The target is a C40 family peptidase from Saprospiraceae.

Target sequence: MDLLAPVQTSDGLKYLPFGSKLGNAEKTIIKNQSAERKMYEVSKILELVSKFENAPYLWGGKTILGMDCSGLMQLIHKPFSIDLPRNASQQEMAGDLITFGSHRAGDVAFFANENNKVVHVGILSSTDSIWHASGCVRLDGFILEGILNRDTDLISHRLYSIRRFA

Starting binder sequence: NDEIEMNVTITVRANDEELRVRIVFRFGDKEVTVDMVLDADGNFDMEIEGELDEEDRDLILALAMENFAEVLQEAANQ

Computed backbone of the complex, before any changes:
């Protein structure tokens, strides 16, 4: 039983949940799994976020199964007992303020428009790279000026602040 | 050090409004259910039912998110 099916739309080919026409599709998987008890670590949240690049980007283009930037932050932080508010501007008011140059993997960067209103957010995978949702979950460059889009080599979002939640 | 063996039951429901993944973890004499929903607008919600001790919490949540990501990846390959 397939969970997603291709559907031709006015905006091109998109993938929708199977069963859309009939209401529901359902699948059950039973397995054994072994695991070790571990504490939260920055490497674990970064591994988690990396899994979503392949999934959302492949499944619905940019709109149906995509996540917005602040929703992605909520999603990846929730397993680690960090409950973030829904909007990026609210998220920016939390955590410890970090100066550019003192930032590290796991820090969260916020980006503002020309009126200094926070409109975007992402999580640093290193001192010079960032995971964020912009059409899809993607990994791009991070420099003082902001996010350096790896496809266009242009600054797509202007840096406002950096916060450390954990 | 210590590994925990778990029986995991994953139920996936999908329609044109949402993808819902319910995971039941059974280990030792415990049973924990994690119910996750991703809607078409990208909003994500998660509810946890059952006895979830603090020592198990991060493990169960990490496993739930890993299984959720695998469901998303499997769906993309169809």
């Amino acid at each position: 039983m397939d969970l997603l099916a291709p559907v031709q739309t006015s905006d091109g080919l998109k993938y929708l949940p199977f069963g859309s026409k009939l209401g529901n599709a359902e699948k059950t998987i039973i397995k054994n799994q072994s695991a070790e008890r571990k504490m939260y670590e920055v490497s674990k949240i970064l591994e988690l976020v990396s899994k979503f690049e392949n999934a959302p980007y492949l499944w619905g283009g940019k709109t149906i199964l995509g996540m917005d930037c602040s929703g992605l932050m909520q999603l990846i932080h929730k397993p680690f007992s960090i409950d973030l508010p829904r909007n990026a501007s609210q998220q920016e008011m939390a955590g410890d303020l970090i100066t550019f140059g003192s930032h590290r993997a796991g820090d969260v960067a916020f980006f503002a428009n020309e009126n200094n209103k926070v409109v975007h957010v992402g999580i640093l995978s290193s001192t010079d790279s960032i995971w964020h949702a912009s059409g899809c979950v993607r990994l791009d460059g991070f420099i003082l000026e902001g996010i350096l889009n790896r496809d266009t080599d242009l600054i797509s979002h202007r840096l406002y602040s950096i916060r450390r939640f954990a | 050090n210590d590994e925990i063996e778990m029986n995991v039951t994953i139920t996936v429901r999908a329609n044109d409004e949402e993808l819902r993944v319910r995971i039941v973890f059974r280990f030792g004499d415990k049973e924990v259910t994690v119910d996750m929903v991703l809607d078409a607008d990208g909003n994500f919600d998660m509810e946890i039912e059952g006895e979830l001790d603090e020592e198990d919490r991060d493990l169960i949540l990490a496993l739930a998110m890993e299984n959720f990501a695998e469901v998303l990846q499997e769906a993309a390959n169809q």

All structures and changes in binding described here are computed, not measured.

## Mutant 1: E66N/L72E

On the binder's helix, E66 forms a salt bridge with target K51, and L72 rests against target F52. Modeling suggests that, upon E66N/L72E, the binder loses affinity. No reliable complex emerges. Removing a charge pair or placing a carboxylate against an aromatic ring could each be responsible.

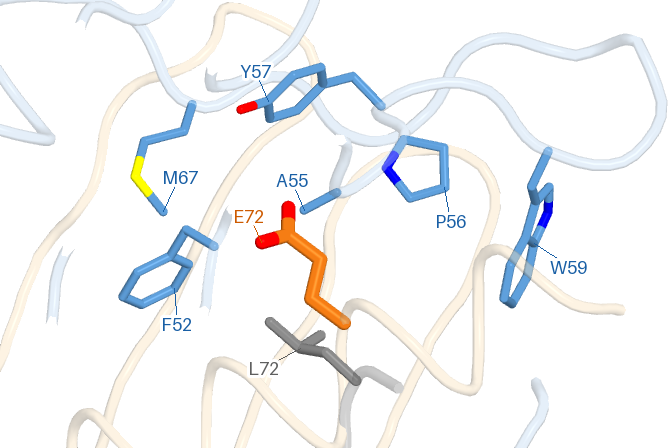
L72E near target F52, A55 and P56, with the old side chain gray, the new one orange and target residues blue. Throughout, dashed lines are the polar contacts of just the one model drawn; a bond that most other predictions lack is treated as absent in the text.

## Mutant 2: I10K/R13E

In the binder's first strand, I10 pairs backbones with target I29, and R13 lies against target E26. The model suggests that I10K/R13E leaves affinity lower than before. The placement is uncertain, but lysine may suit the nonpolar I29 poorly, and glutamate may repel E26.

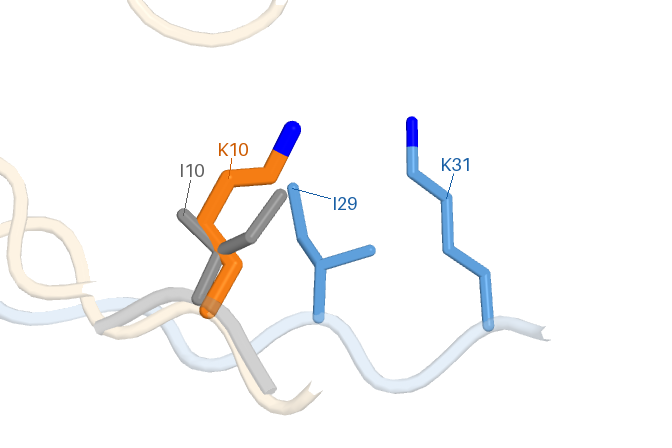
I10K, overlaid on the incumbent's pose, near target I29 and K31.

## Mutant 3: R57V/E70K

Binder helix residue R57 hydrogen-bonds to target S81, while E70 pairs with target K31. As a result of R57V/E70K, predicted affinity decreases. No dependable pose is found. Valine cannot supply that hydrogen bond, and lysine would face a like charge, so either may contribute.

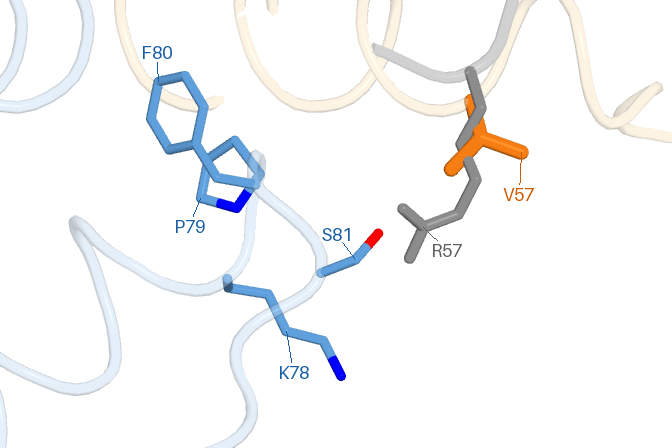
R57V beside target K78, P79, F80 and S81.

## Mutant 4: D2R/D16F

Both aspartates sit in binder loops, D2 grazing target A35, E36 and R37, and D16 grazing target S20. The D2R/D16F mutant is expected to lose affinity. Its pose is unresolved, and such faint original contacts do not explain the loss.

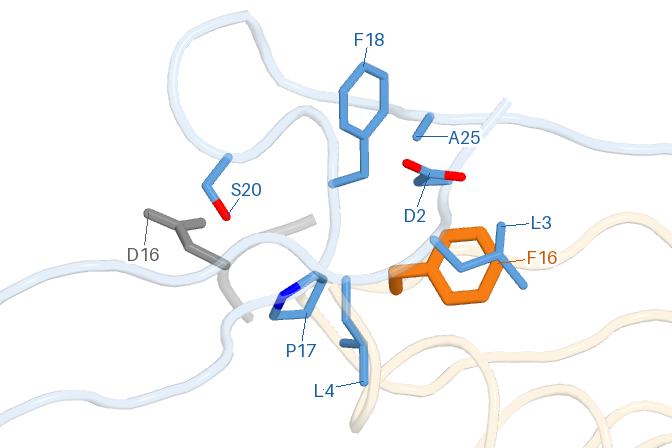
D16F, overlaid on the incumbent's pose, near target P17, F18 and S20.

## Mutant 5: R13F/E74P

Binder R13 contacts target E26, whereas helix residue E74 has no lasting partner. Here R13F/E74P is evaluated, and the binder is predicted to be about as tight as the incumbent. F13 leans on target N24 and P74 on target Y15, while binder Q73 leaves target A55. Arginine appears dispensable at position 13, but the starting design remains the incumbent.

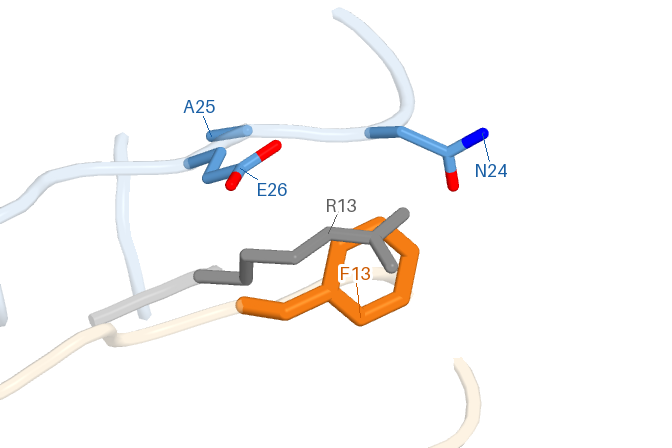
R13F beside target N24, A25 and E26.

## Mutant 6: I4F/L72Q

Binder strand residue I4 pairs backbones with target A35 and touches target R37; L72 meets target F52. Modeling suggests that I4F/L72Q costs the binder affinity. The complex cannot be placed reliably. Both polar replacements of L72 accompany losses, hinting that F52 favors a nonpolar neighbor, though neither is tested alone.

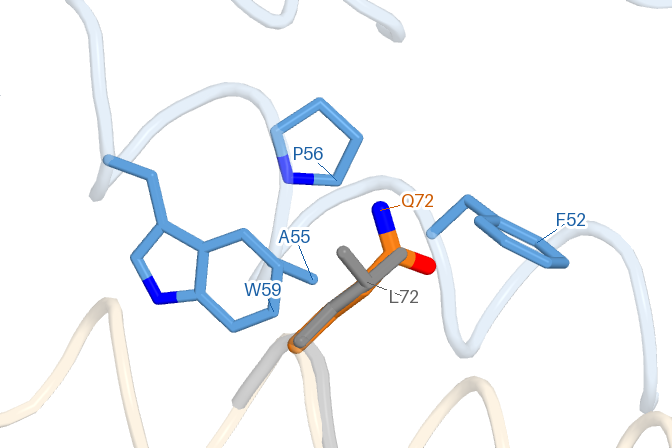
L72Q, overlaid on the incumbent's pose, near target F52, A55, P56 and W59.

## Mutant 7: I10A/V12L

Binder I10 and V12 make backbone hydrogen bonds to target I29 and K27, respectively, and V12 also touches target L3. The model suggests that I10A/V12L lowers affinity. No trustworthy pose results. Both substitutions remove beta-branched side chains, which favor strand geometry, so the pairing may suffer.

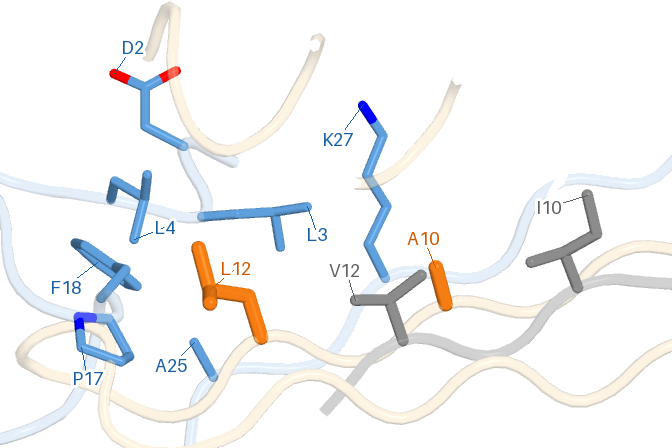
V12L and I10A, overlaid on the incumbent's pose, with target L3, F18, A25 and K27.

## Mutant 8: E5D/N77E

Binder strand residue E5 brushes target Q33 and S34, and helix residue N77 makes no consistent contact. As a result of E5D/N77E, predicted affinity roughly holds. D5 hydrogen-bonds to target S34, E77 finds no partner, and binder Q73 leaves target A55. These changes seem minor, and neither substitution is kept.

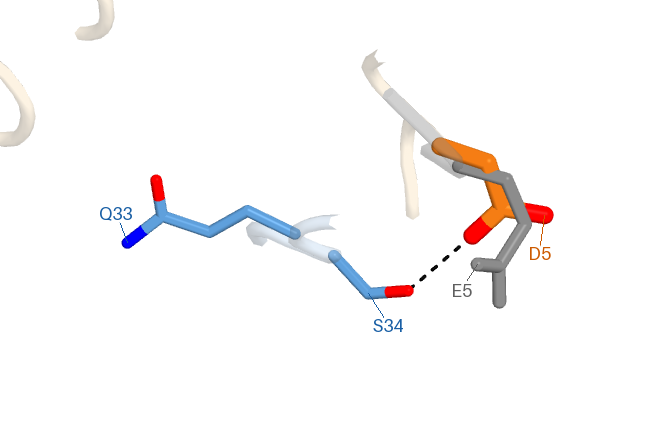
E5D beside target Q33 and S34.

## Mutant 9: I4V/M65L

Binder I4 adjoins target A35 and R37, while helix residue M65 nestles among target L48, L75 and P79. The I4V/M65L mutant is expected to gain affinity. Both new residues retain those contacts, binder D2 gains a backbone hydrogen bond with target R37, and binder Q73 leaves target A55. Valine may let the strand pair further, or the less flexible leucine may fit its hydrophobic patch better. This becomes the incumbent.

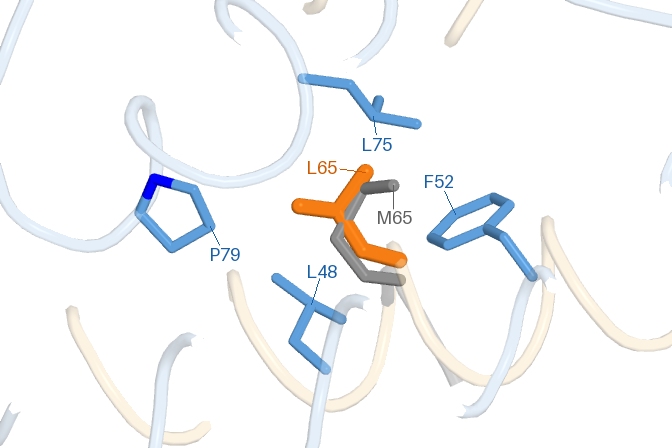
M65L among target L48, F52, L75 and P79.

## Mutant 10: R13K/D41E

In the new incumbent, R13 only skims target N24, A25 and E26, and loop residue D41 skims target K62. With R13K/D41E under evaluation, the binder is predicted to be about as tight as before. K13 rests on target E26, while E41 remains peripheral. Both preserve charge, which may explain the tie; neither is retained.

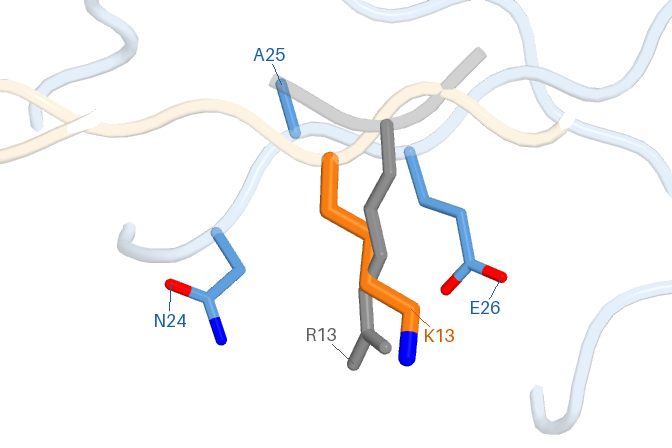
R13K beside target N24, A25 and E26.

## Mutant 11: T11M/A40G

Binder strand residue T11 lightly touches target E26, K27 and T28, as loop residue A40 does target K62 and I64. Modeling suggests that, upon T11M/A40G, the binder retains its affinity. Both positions stay marginal. Binder E3 and I10 gain contacts with target S34 and I29, respectively, while binder L72 loses target L65, perhaps a balanced exchange. The incumbent stands.

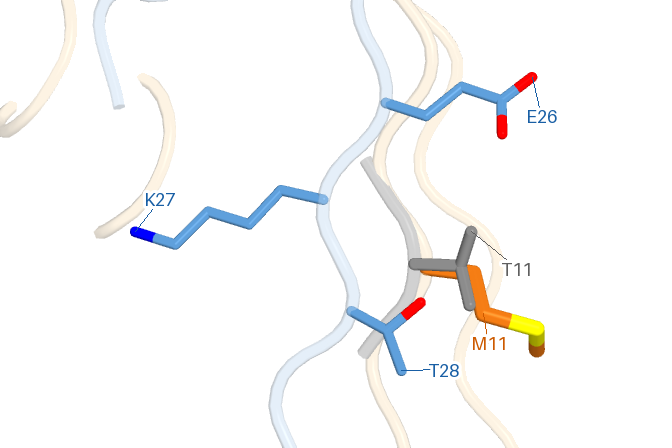
T11M beside target E26, K27 and T28.

## Mutant 12: G28E/A62V

Binder loop residue G28 has no regular partner, and helix residue A62 scarcely reaches target L48 and P79. The model suggests that G28E/A62V leaves affinity higher than before. E28 forms a salt bridge with target R37, and V62 fits against target Y40, P79 and F80. Binder R13 also pairs with target E26, and binder E55 meets R37. Charge complementarity and a better-filled hydrophobic gap may both help. Both substitutions carry forward.

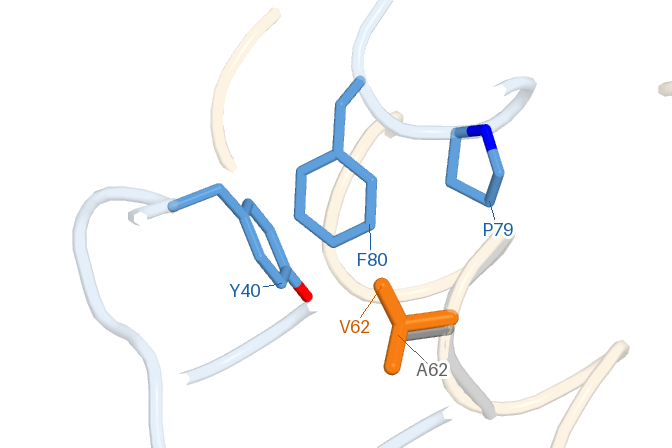
A62V among target Y40, P79 and F80.

## Mutant 13: N7D/D58Q

Binder strand residue N7 grazes target I30, K31 and N32, and helix residue D58 lies against target Y40. As a result of N7D/D58Q, predicted affinity increases greatly. D7 hydrogen-bonds to target N32. Q58 bonds to the backbone of target Y40 and contacts both Y40 and F80, while binder E55 engages target K38 and M39. A longer, neutral amide plausibly suits these aromatic surroundings better than aspartate, though the credit cannot be divided. This mutant becomes the incumbent.

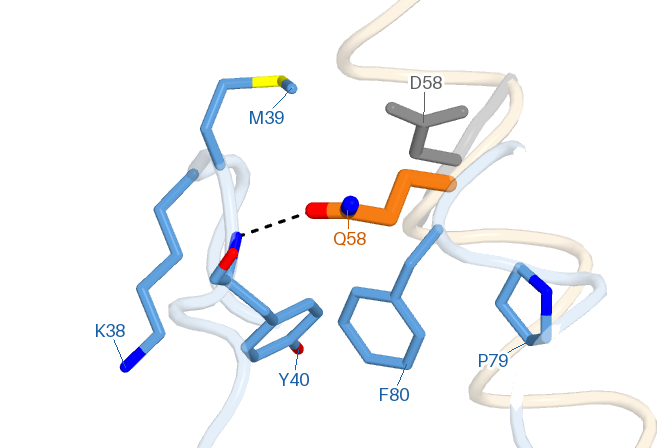
D58Q near target K38, M39, Y40, P79 and F80.

## Mutant 14: A14L/N43D

Binder strand residue A14 touches target F18 and pairs backbones with target A25; N43, on another strand, hydrogen-bonds to target R86. The A14L/N43D mutant is expected to keep about the incumbent's affinity. L14 preserves the pairing but trades F18 for target L4 and P17, and D43 forms a salt bridge with R86. Exchanging existing contacts apparently adds little, and neither substitution is adopted.

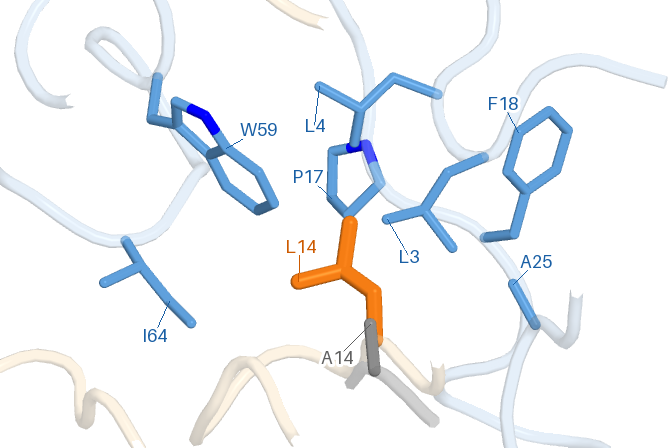
A14L near target L4, P17, F18 and A25.

## Mutant 15: L19F/L65Y

Binder L19, in the second strand, has no persistent target contact, while binder L65 meets target L48, L75 and P79. When L19F/L65Y is evaluated, the result is a predicted looser binder than the incumbent. F19 reaches target L65, but Y65 loses target L48. Binder Q58 trades target F80 for M39, and binder V62 loses target P79. Tyrosine may be too bulky for a site that accommodates methionine and leucine. The incumbent stays.

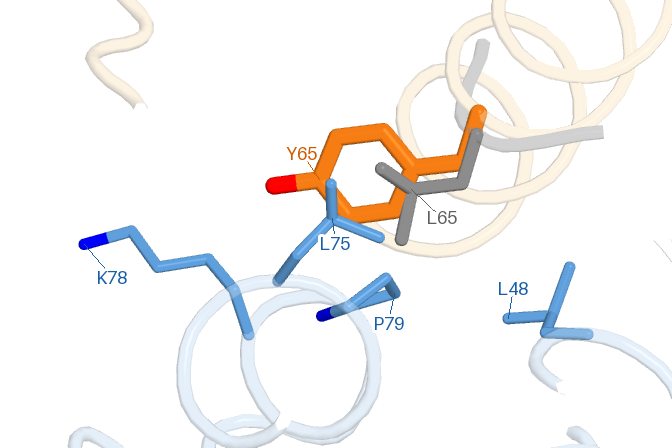
L65Y among target L48, L75, K78 and P79.

## Mutant 16: A69N/E70L

On the binder's helix, A69 sits against target K51 and F52, and E70 pairs with target K31. Modeling suggests that, upon A69N/E70L, the binder loses affinity. N69 keeps F52 and bonds to K51's backbone, but L70 cannot form the salt bridge. Binder L38 also loses target M67, and binder E55 loses target K38. The missing charge pair is a plausible cause, consistent with mutant 3, although crowding by asparagine could contribute.

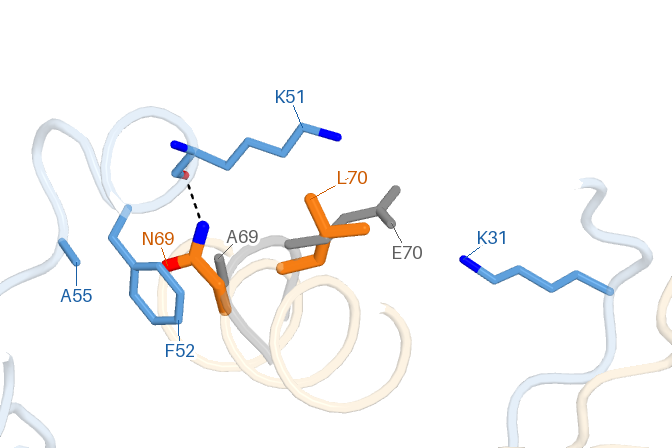
A69N and E70L near target K31, K51, F52 and A55.

## What the predictions favor

The best design is mutant 13, which carries I4V/N7D/G28E/D58Q/A62V/M65L. It is predicted to bind far more tightly than the start, with a confidently modeled interface.

Final binder sequence: NDEVEMDVTITVRANDEELRVRIVFRFEDKEVTVDMVLDADGNFDMEIEGELDEEDRQLILVLALENFAEVLQEAANQ

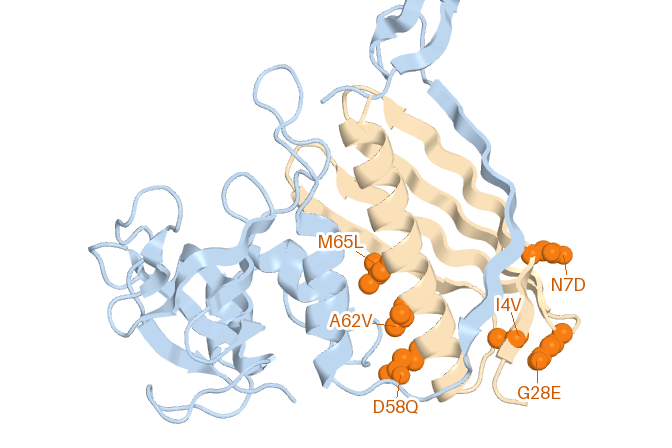
The final complex, with the target pale blue, the binder pale orange and side chains that differ from the start as orange spheres.

The predictions favor a binder strand whose even positions from 2 to 14 pair with the target backbone from R37 to A25. Valine or isoleucine suits binder positions 4, 10 and 12, with aspartate at 7 facing target N32. Binder position 13 accommodates arginine, lysine or phenylalanine.

On the binder's helix, they favor moderately sized nonpolar side chains: V62 against target Y40 and P79, L65 against target L48, L75 and P79, and A69 and L72 beside target F52. Binder Q58 supplies a neutral hydrogen-bonding group at target Y40. Around this core, binder acids meet target bases: E28 and D56 with R37, E66 with K44, and E70 with K31.

Because every substitution is tested in a pair, individual preferences remain inferences. The predictions argue against polar residues at binder position 72, a bulky aromatic at 65, removing the acid at 70, and giving up beta-branching at 4, 10 and 12.